# Substitutions in a minibinder against a Salegentibacter heavy-metal-associated domain-containing protein

Target sequence: MKANIIVKNLKNNGAAQMILKKVSVIPGLSEINIDTERSKISFNYQSDDAVFSLLNTLKNLGHPYIATRRSMAARLNNELLT

Starting minibinder: QSVAQSARKIIRRVQKEYGLSVPEELVSSPSNSPVMTALVLLIILVLKSKKISEDRKEQVIQALDFFYDQLEEEMQ

Backbone model:
């Protein structure tokens, strides 16, 4: 399964190299590409465990995944209904 | 392996780990929209839980948001 994510604070090649170093050891991730100009990480994942590990690693490095506005809007809507 | 199957697996793991429950007919649905609804309901339950630390809530919710966004993109 292929995915692209936008992450916070991906400003330079140094950040990209640290991210690549830390995430390349995660089992079930492959084809990892980092686009610093777009703050985008592209990857293949084979399981939900691989995604969970990736997103948590990114958060701990200071580069958390940025959820889309539609996902956030849907969550806020349901919170108001409960 | 599909995005929906991966999403169902993370929903069930979060339910088991924290004793949370969303309607199974949503989780088991062959369509993306009911599974996306299950993800949103589970996010709300995680946010309201008093037994999950705030740091752990953030970790779980970012993963649920990821699968919601993937399923939504698949429907476009």

All structures and binding effects described here were computed, and none should be taken as an experimental result.

## Round 1: R13K/E58Q/Q59H

The model predicted that R13K/E58Q/Q59H weakened the interface. Lys13, in the binder's first helix, preserved the salt bridges to target Asp48 and Asp49. In helix 4, Gln58 hydrogen-bonded to target Lys59, but His59 lost touch with that lysine, keeping only target Asn56. Binder Asp55 and Gln62 also let go of Lys59, so a looser hold there may explain the decline. The starting design remained the template.

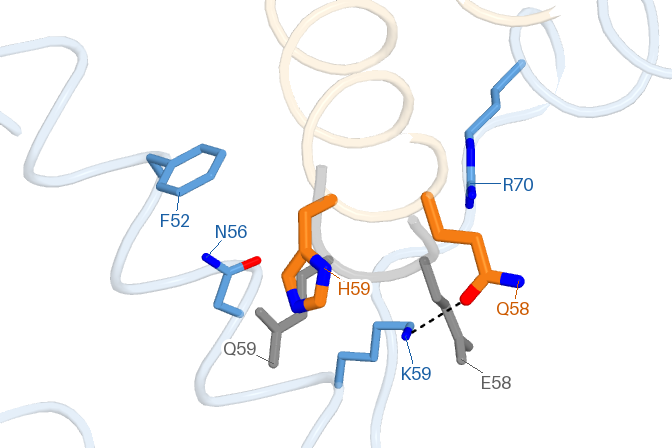
Q59H and E58Q beside target Phe52, Asn56, Lys59 and Arg70, with old side chains gray, new ones orange and target residues blue. The close-ups each come from a single predicted structure, whose polar contacts are dashed; the discussion ignores those that don't recur across predictions.

## Round 2: V3M/F66E/E72F

The predicted effect of V3M/F66E/E72F on binding was strongly unfavorable, and the variant could not be placed reliably on the target. Binder Phe66 had occupied a largely hydrophobic pocket formed by target Ala3, Ile5, Phe43, Tyr45, Val51, Leu55 and Tyr65. Burying a carboxylate there would be costly, making F66E the likeliest cause. However, E72F also removed a salt bridge to target Arg70, and V3M altered a marginal contact.

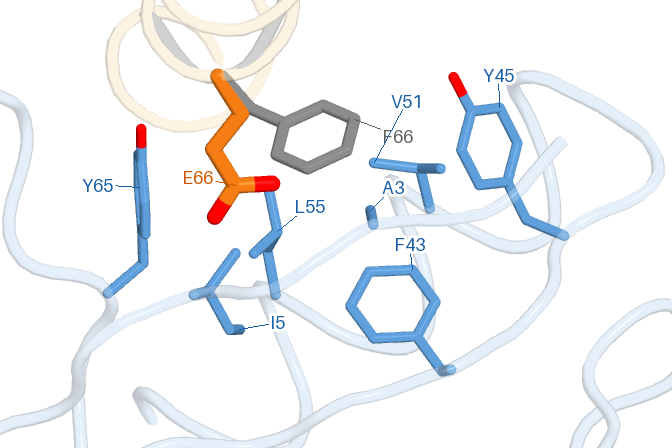
F66E, laid onto the earlier design's pose, among target Ala3, Ile5, Phe43, Tyr45, Val51, Leu55 and Tyr65.

## Round 3: I10F/D69E

I10F/D69E was likely a better binder than the template. In helix 1, Ile10 had rested against target Asp48, and the larger Phe10 reached target Phe52 too, plausibly covering more nonpolar surface. Binder Glu69 kept the hydrogen bonds to target Tyr65 and the Thr68 backbone, trading the Thr68 side chain for contact with Ala67. Either substitution could have helped, and the pair became the new template.

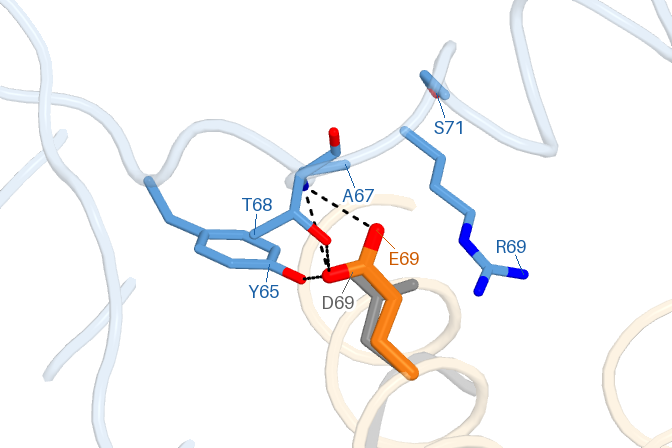
D69E with target Tyr65, Ala67, Thr68, Arg69 and Ser71.

## Round 4: E58D/E72M

The E58D/E72M variant roughly kept its predicted affinity. The shorter Asp58 fell out of salt-bridge range of target Lys59, and the uncharged Met72 gave up the ion pair that binder Glu72 now made with target Arg69. Such bridges may be worth little when water competes for both partners, although binder Arg13 did regain one with target Asp49. The template was unchanged.

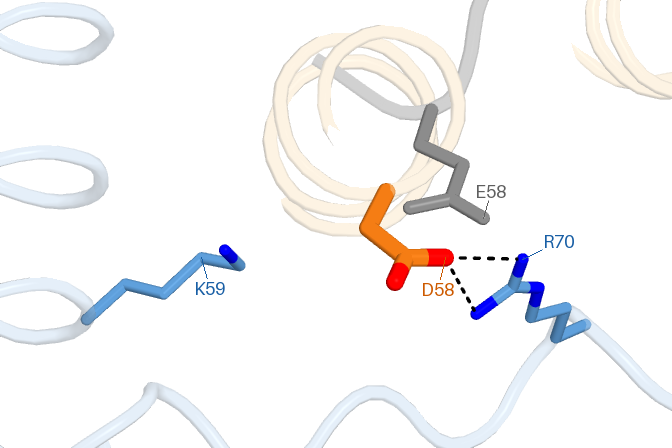
E58D near target Lys59 and Arg70.

## Round 5: F10Y/Y68D

With F10Y/Y68D, the binder ended up binding worse in the model. Tyr10 still met target Asp48 and Phe52, but binder Arg56 and Ala63 came away from Phe52. In helix 4, Tyr68 had lain against target Met72, whereas Asp68 found no lasting partner. Losing that aromatic cover seemed a reasonable explanation, though the added hydroxyl at position 10 could also have disturbed the packing.

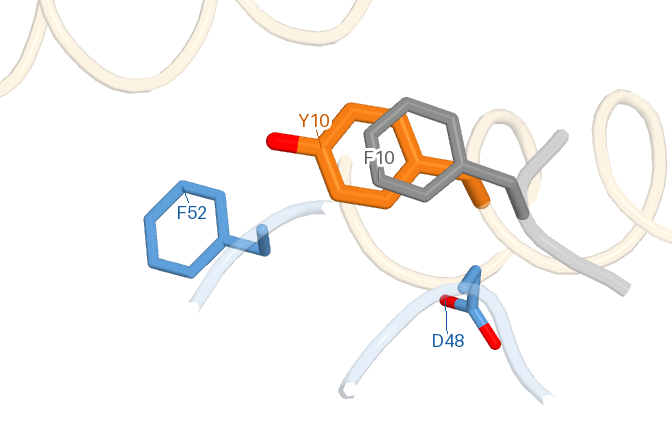
F10Y against target Asp48 and Phe52.

## Round 6: R13K/Q76E

According to the model, R13K/Q76E left the interface about as strong as before. Binder Lys13 paired with both target Asp48 and Asp49, where the arginine had held only Asp48. At the binder's C terminus, Gln76 had just grazed target Arg69, and Glu76 did not engage it despite the complementary charge. The extra bridge brought no evident benefit, and neither substitution was kept.

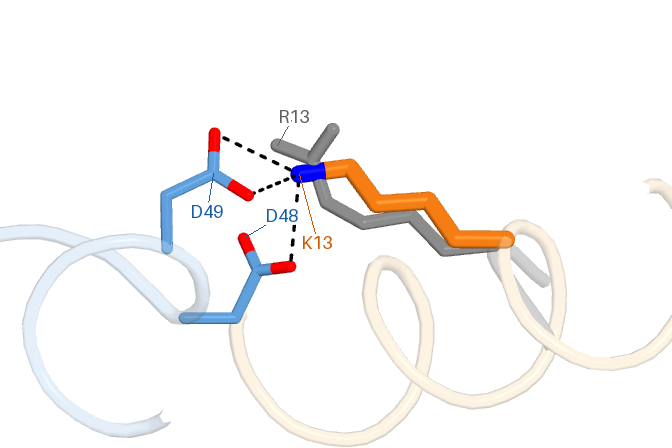
R13K facing target Asp48 and Asp49.

## Round 7: E58Q/I61Y

E58Q/I61Y had essentially no effect on predicted binding. Binder Gln58 lost the salt bridge to target Lys59. Further along helix 4, Ile61 had only brushed target Ala73, while Tyr61 reached Asn77 and hydrogen-bonded to it. The gain and loss may have cancelled, or both may have been minor. The template stood.

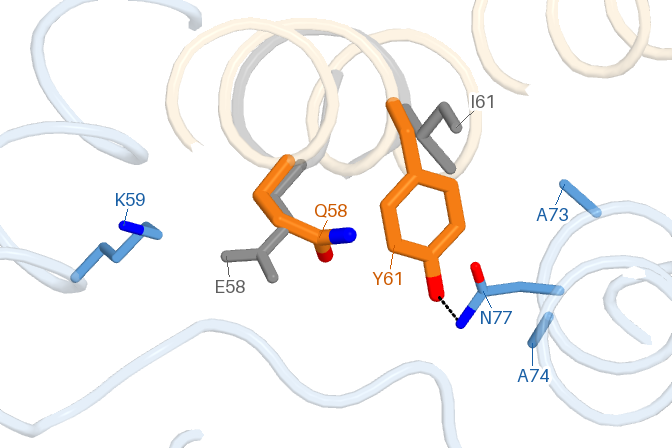
I61Y and E58Q with target Lys59, Ala73, Ala74 and Asn77.

## Round 8: S2R/L47Y

S2R/L47Y was likely a poorer binder than the template. Arg2, near the binder's N terminus, made firmer contact with target Met1. In helix 3, Leu47 had skimmed target Leu76 and Asn77, but Tyr47 settled against neither, and binder Ile43 lost target Ala73. The bulky ring may have unsettled this helix, though such small contact changes did not clearly explain the result.

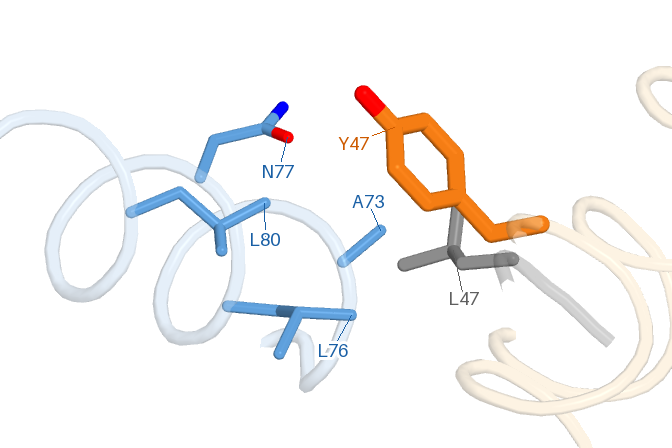
L47Y near target Ala73, Leu76, Asn77 and Leu80.

## Round 9: Q1I/I43Y/R56W

The Q1I/I43Y/R56W variant lost predicted affinity. Binder Ile1 stayed at the fringe of target Met1, and Trp56 lay against target Phe52 as the arginine had. Tyr43 exchanged target Ala73 for Met72 and Leu76. Elsewhere, binder Ser6 lost target Met1, and binder Asp65 lost its hydrogen bond to target Ser71. The larger rings perhaps shifted the fit, but no single substitution could be blamed.

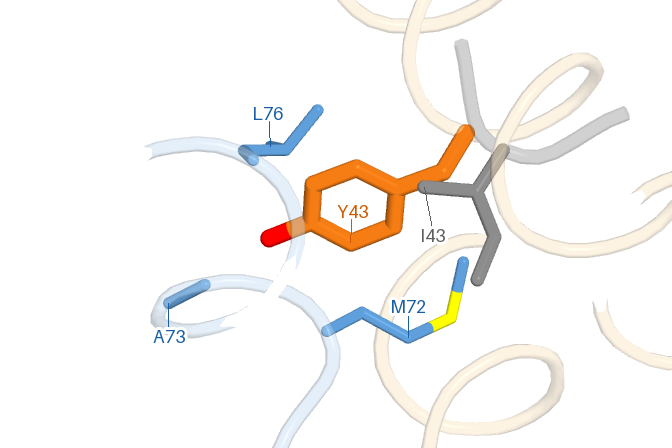
I43Y with target Met72, Ala73 and Leu76.

## Round 10: S6F/V60I

With S6F/V60I, the binder was predicted to bind better. Ser6 in helix 1 had touched only target Met1, whereas Phe6 spread across Met1, Tyr45, Gln46 and Ser47. Binder Lys9 also came to rest against target Asp48. Ile60, like the valine, was only just within reach of target Phe52. The contacts pointed to Phe6, though it was not tested alone, and both substitutions entered the template.

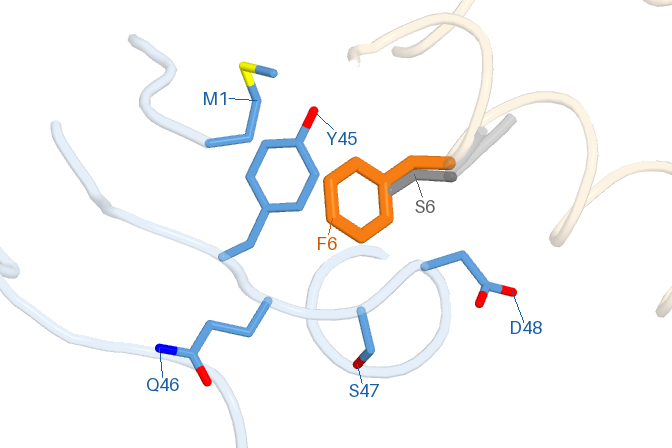
S6F beside target Met1, Tyr45, Gln46, Ser47 and Asp48.

## Round 11: R13K/T37D/I43A

The model indicated that R13K/T37D/I43A strengthened the interface. Binder Lys13 again bridged target Asp48 and Asp49. In helix 3, Asp37 formed a salt bridge with target Arg75 where threonine had had no stable partner, and Ala43 met target Leu76 instead of Ala73. Binder Val40, Ile44 and Leu64 picked up target Arg75, Glu79 and Met72, respectively.

Since R13K had brought no gain in round 6, the new charge pair and a closer fit allowed by the small alanine were the more plausible causes. All three substitutions were carried forward.

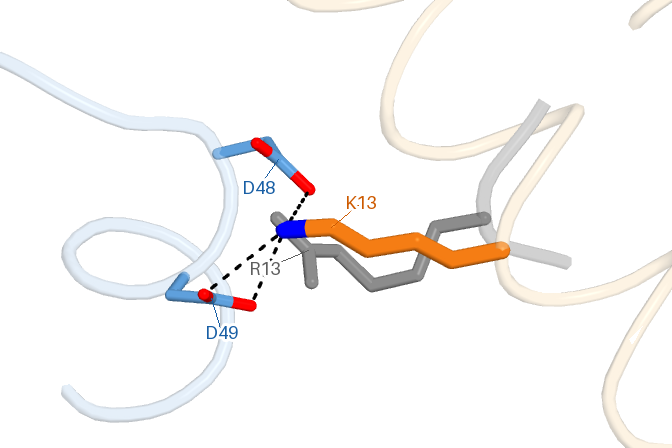
R13K alongside target Asp48 and Asp49.

## Round 12: F6V/A63I

The computed effect of F6V/A63I on binding was neutral. Binder Val6 kept target Met1 and Ser47 and added Asp48, but lost Tyr45 and Gln46. In helix 4, Ile63 extended the alanine's contact with target Phe52 to Val51 and Leu55, while binder Phe67 lost Val51. Added packing at one site may have paid for the ring removed at the other. The template was retained.

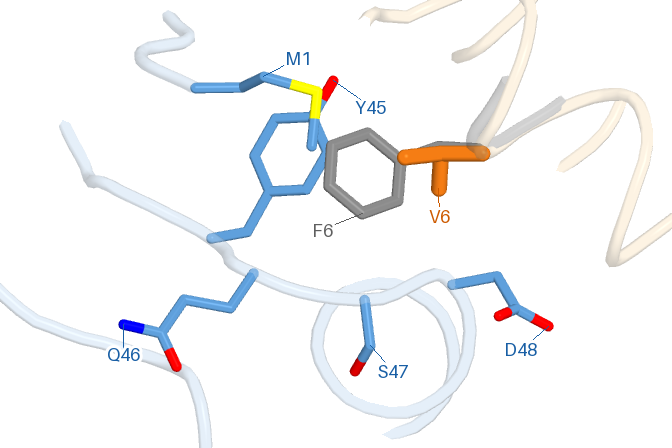
F6V near target Met1, Tyr45, Gln46, Ser47 and Asp48.

## Round 13: K13H/V40I

K13H/V40I was likely on par with the template. Binder His13 replaced the salt bridges to target Asp48 and Asp49 with a hydrogen bond to Asp48. Ile40 kept the valine's contact with target Arg75 and added Met72. A full positive charge at position 13 thus appeared dispensable, at least alongside this extra packing. Neither substitution was adopted.

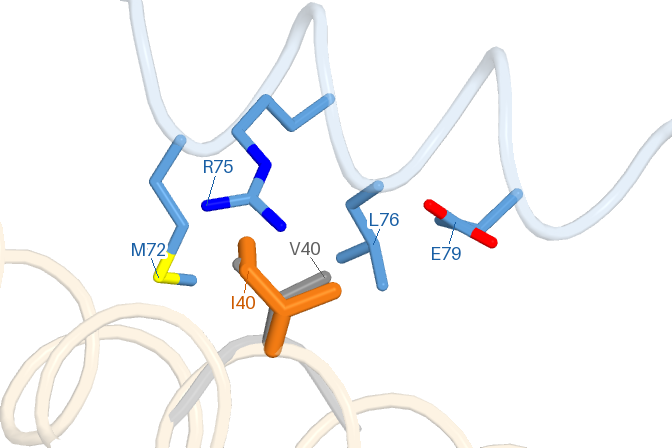
V40I with target Met72, Arg75, Leu76 and Glu79.

## Round 14: Q62N/E69D

The Q62N/E69D variant held its affinity in the prediction. Binder Gln62 had hydrogen-bonded to target Asn56 and the Leu55 backbone, and binder Glu69 to target Tyr65, Thr68 and the backbone from Thr68 to Arg70. Both shorter side chains made only glancing contacts. A new salt bridge from binder Glu73 to target Arg69 may have compensated, but the template stayed as it was.

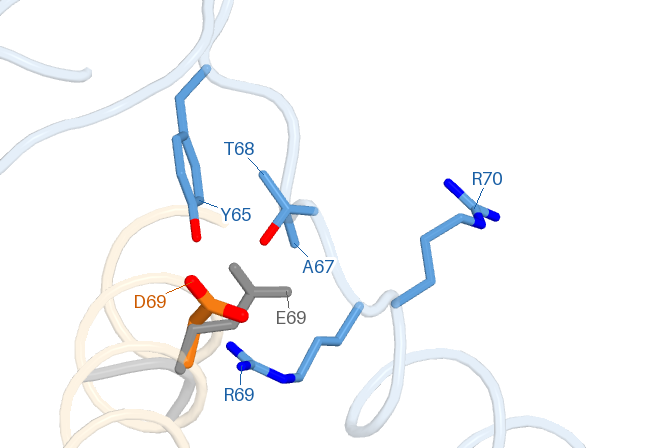
E69D beside target Tyr65, Ala67, Thr68, Arg69 and Arg70.

## Round 15: K13R/Q62S/E69D

With K13R/Q62S/E69D, modelled binding ended up much as before. Binder Arg13 bridged only target Asp48, and Ser62 and Asp69 again gave up the hydrogen bonds of their longer predecessors. This time no new salt bridge appeared, only contacts from binder Lys9 to target Asp48 and binder Ile60 to target Phe52. Those hydrogen bonds therefore seemed to add little, which also hinted that Phe10 had mattered more than Glu69 in round 3. The template was unchanged.

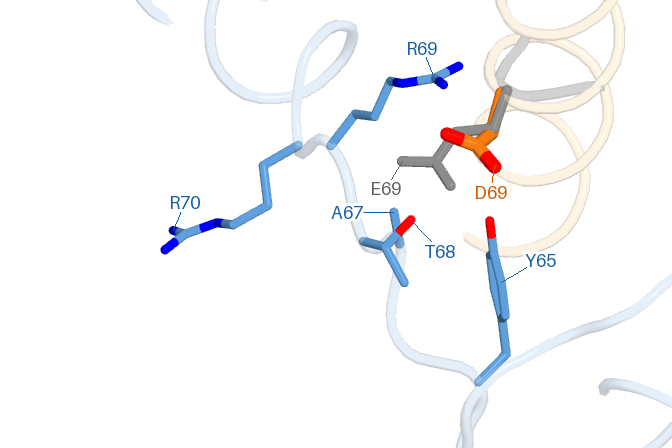
E69D with target Tyr65 and the Ala67 to Arg70 stretch.

## Round 16: K48M/F67Y

In the model, K48M/F67Y left the strength of the interface intact. Binder Lys48, at the edge of helix 3, had scarcely reached target Leu80, and Met48 made no persistent contact. Tyr67 stayed against target Val51, although both it and binder Phe10 lost target Asp48. The retained ring presumably did most of the phenylalanine's work. Neither substitution was taken up.

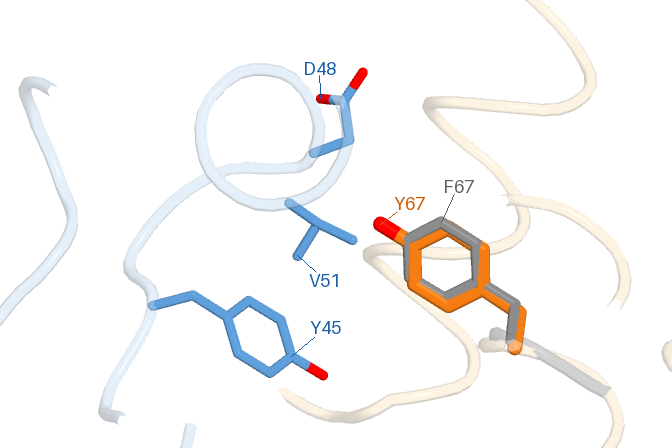
F67Y near target Tyr45, Asp48 and Val51.

## Round 17: A63K/F66T

The predicted effect of A63K/F66T on binding was severely unfavorable, with no trustworthy bound arrangement. Threonine at binder position 66 was probably too small and polar to fill the phenylalanine's pocket, and Lys63 put a charge where alanine had met target Phe52. Either could have done harm, but this collapse and that of round 2 shared the loss of Phe66.

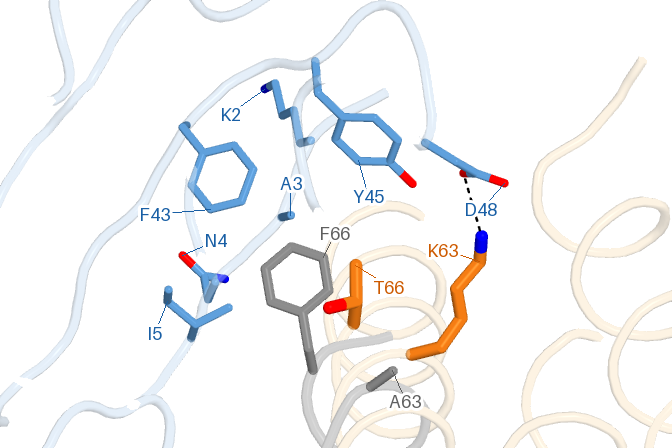
F66T and A63K with target Lys2, Ala3, Asn4, Ile5, Phe43, Tyr45 and Asp48.

## The resulting design

The best design was the template from round 11, carrying S6F/I10F/R13K/T37D/I43A/V60I/D69E. It was predicted to bind far better than the starting design, with a confidently modelled interface.

Final minibinder: QSVAQFARKFIRKVQKEYGLSVPEELVSSPSNSPVMDALVLLAILVLKSKKISEDRKEQIIQALDFFYEQLEEEMQ

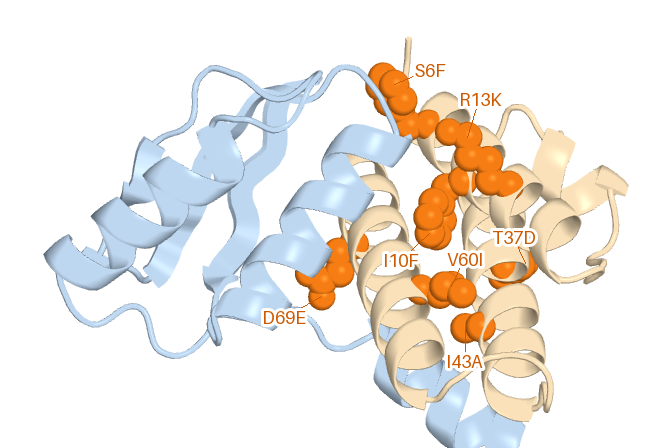
The whole final complex, with the target pale blue, the binder pale orange and side chains that differ from the start as orange spheres.

## What this target wants from a binder

Above all, the predictions favored keeping phenylalanine at binder position 66, in the pocket lined by target Ala3, Ile5, Phe43, Tyr45, Val51, Leu55 and Tyr65. Around it they favored nonpolar or aromatic cover: Phe10 and an alanine or isoleucine at 63 against target Phe52, a ring at 67 against target Val51, and Tyr68 over target Met72 and Arg75. Phe6 suited the surface around target Met1 and Tyr45, though valine served when paired with Ile63.

On helix 3, the favored combination was an acid at 37 facing target Arg75, valine or isoleucine at 40, and a small residue at 43 against target Leu76. The polar contacts were more forgiving. Lysine, arginine and histidine all served at binder position 13 opposite target Asp48, and individual salt bridges or hydrogen bonds from binder positions 58, 62, 69 and 72 could be lost with little predicted cost.

The changes to avoid, each seen only in combination with others, were a charged or small polar residue at 66, lysine at 63, aspartate at 68, histidine at 59, and tyrosine at 43 or 47.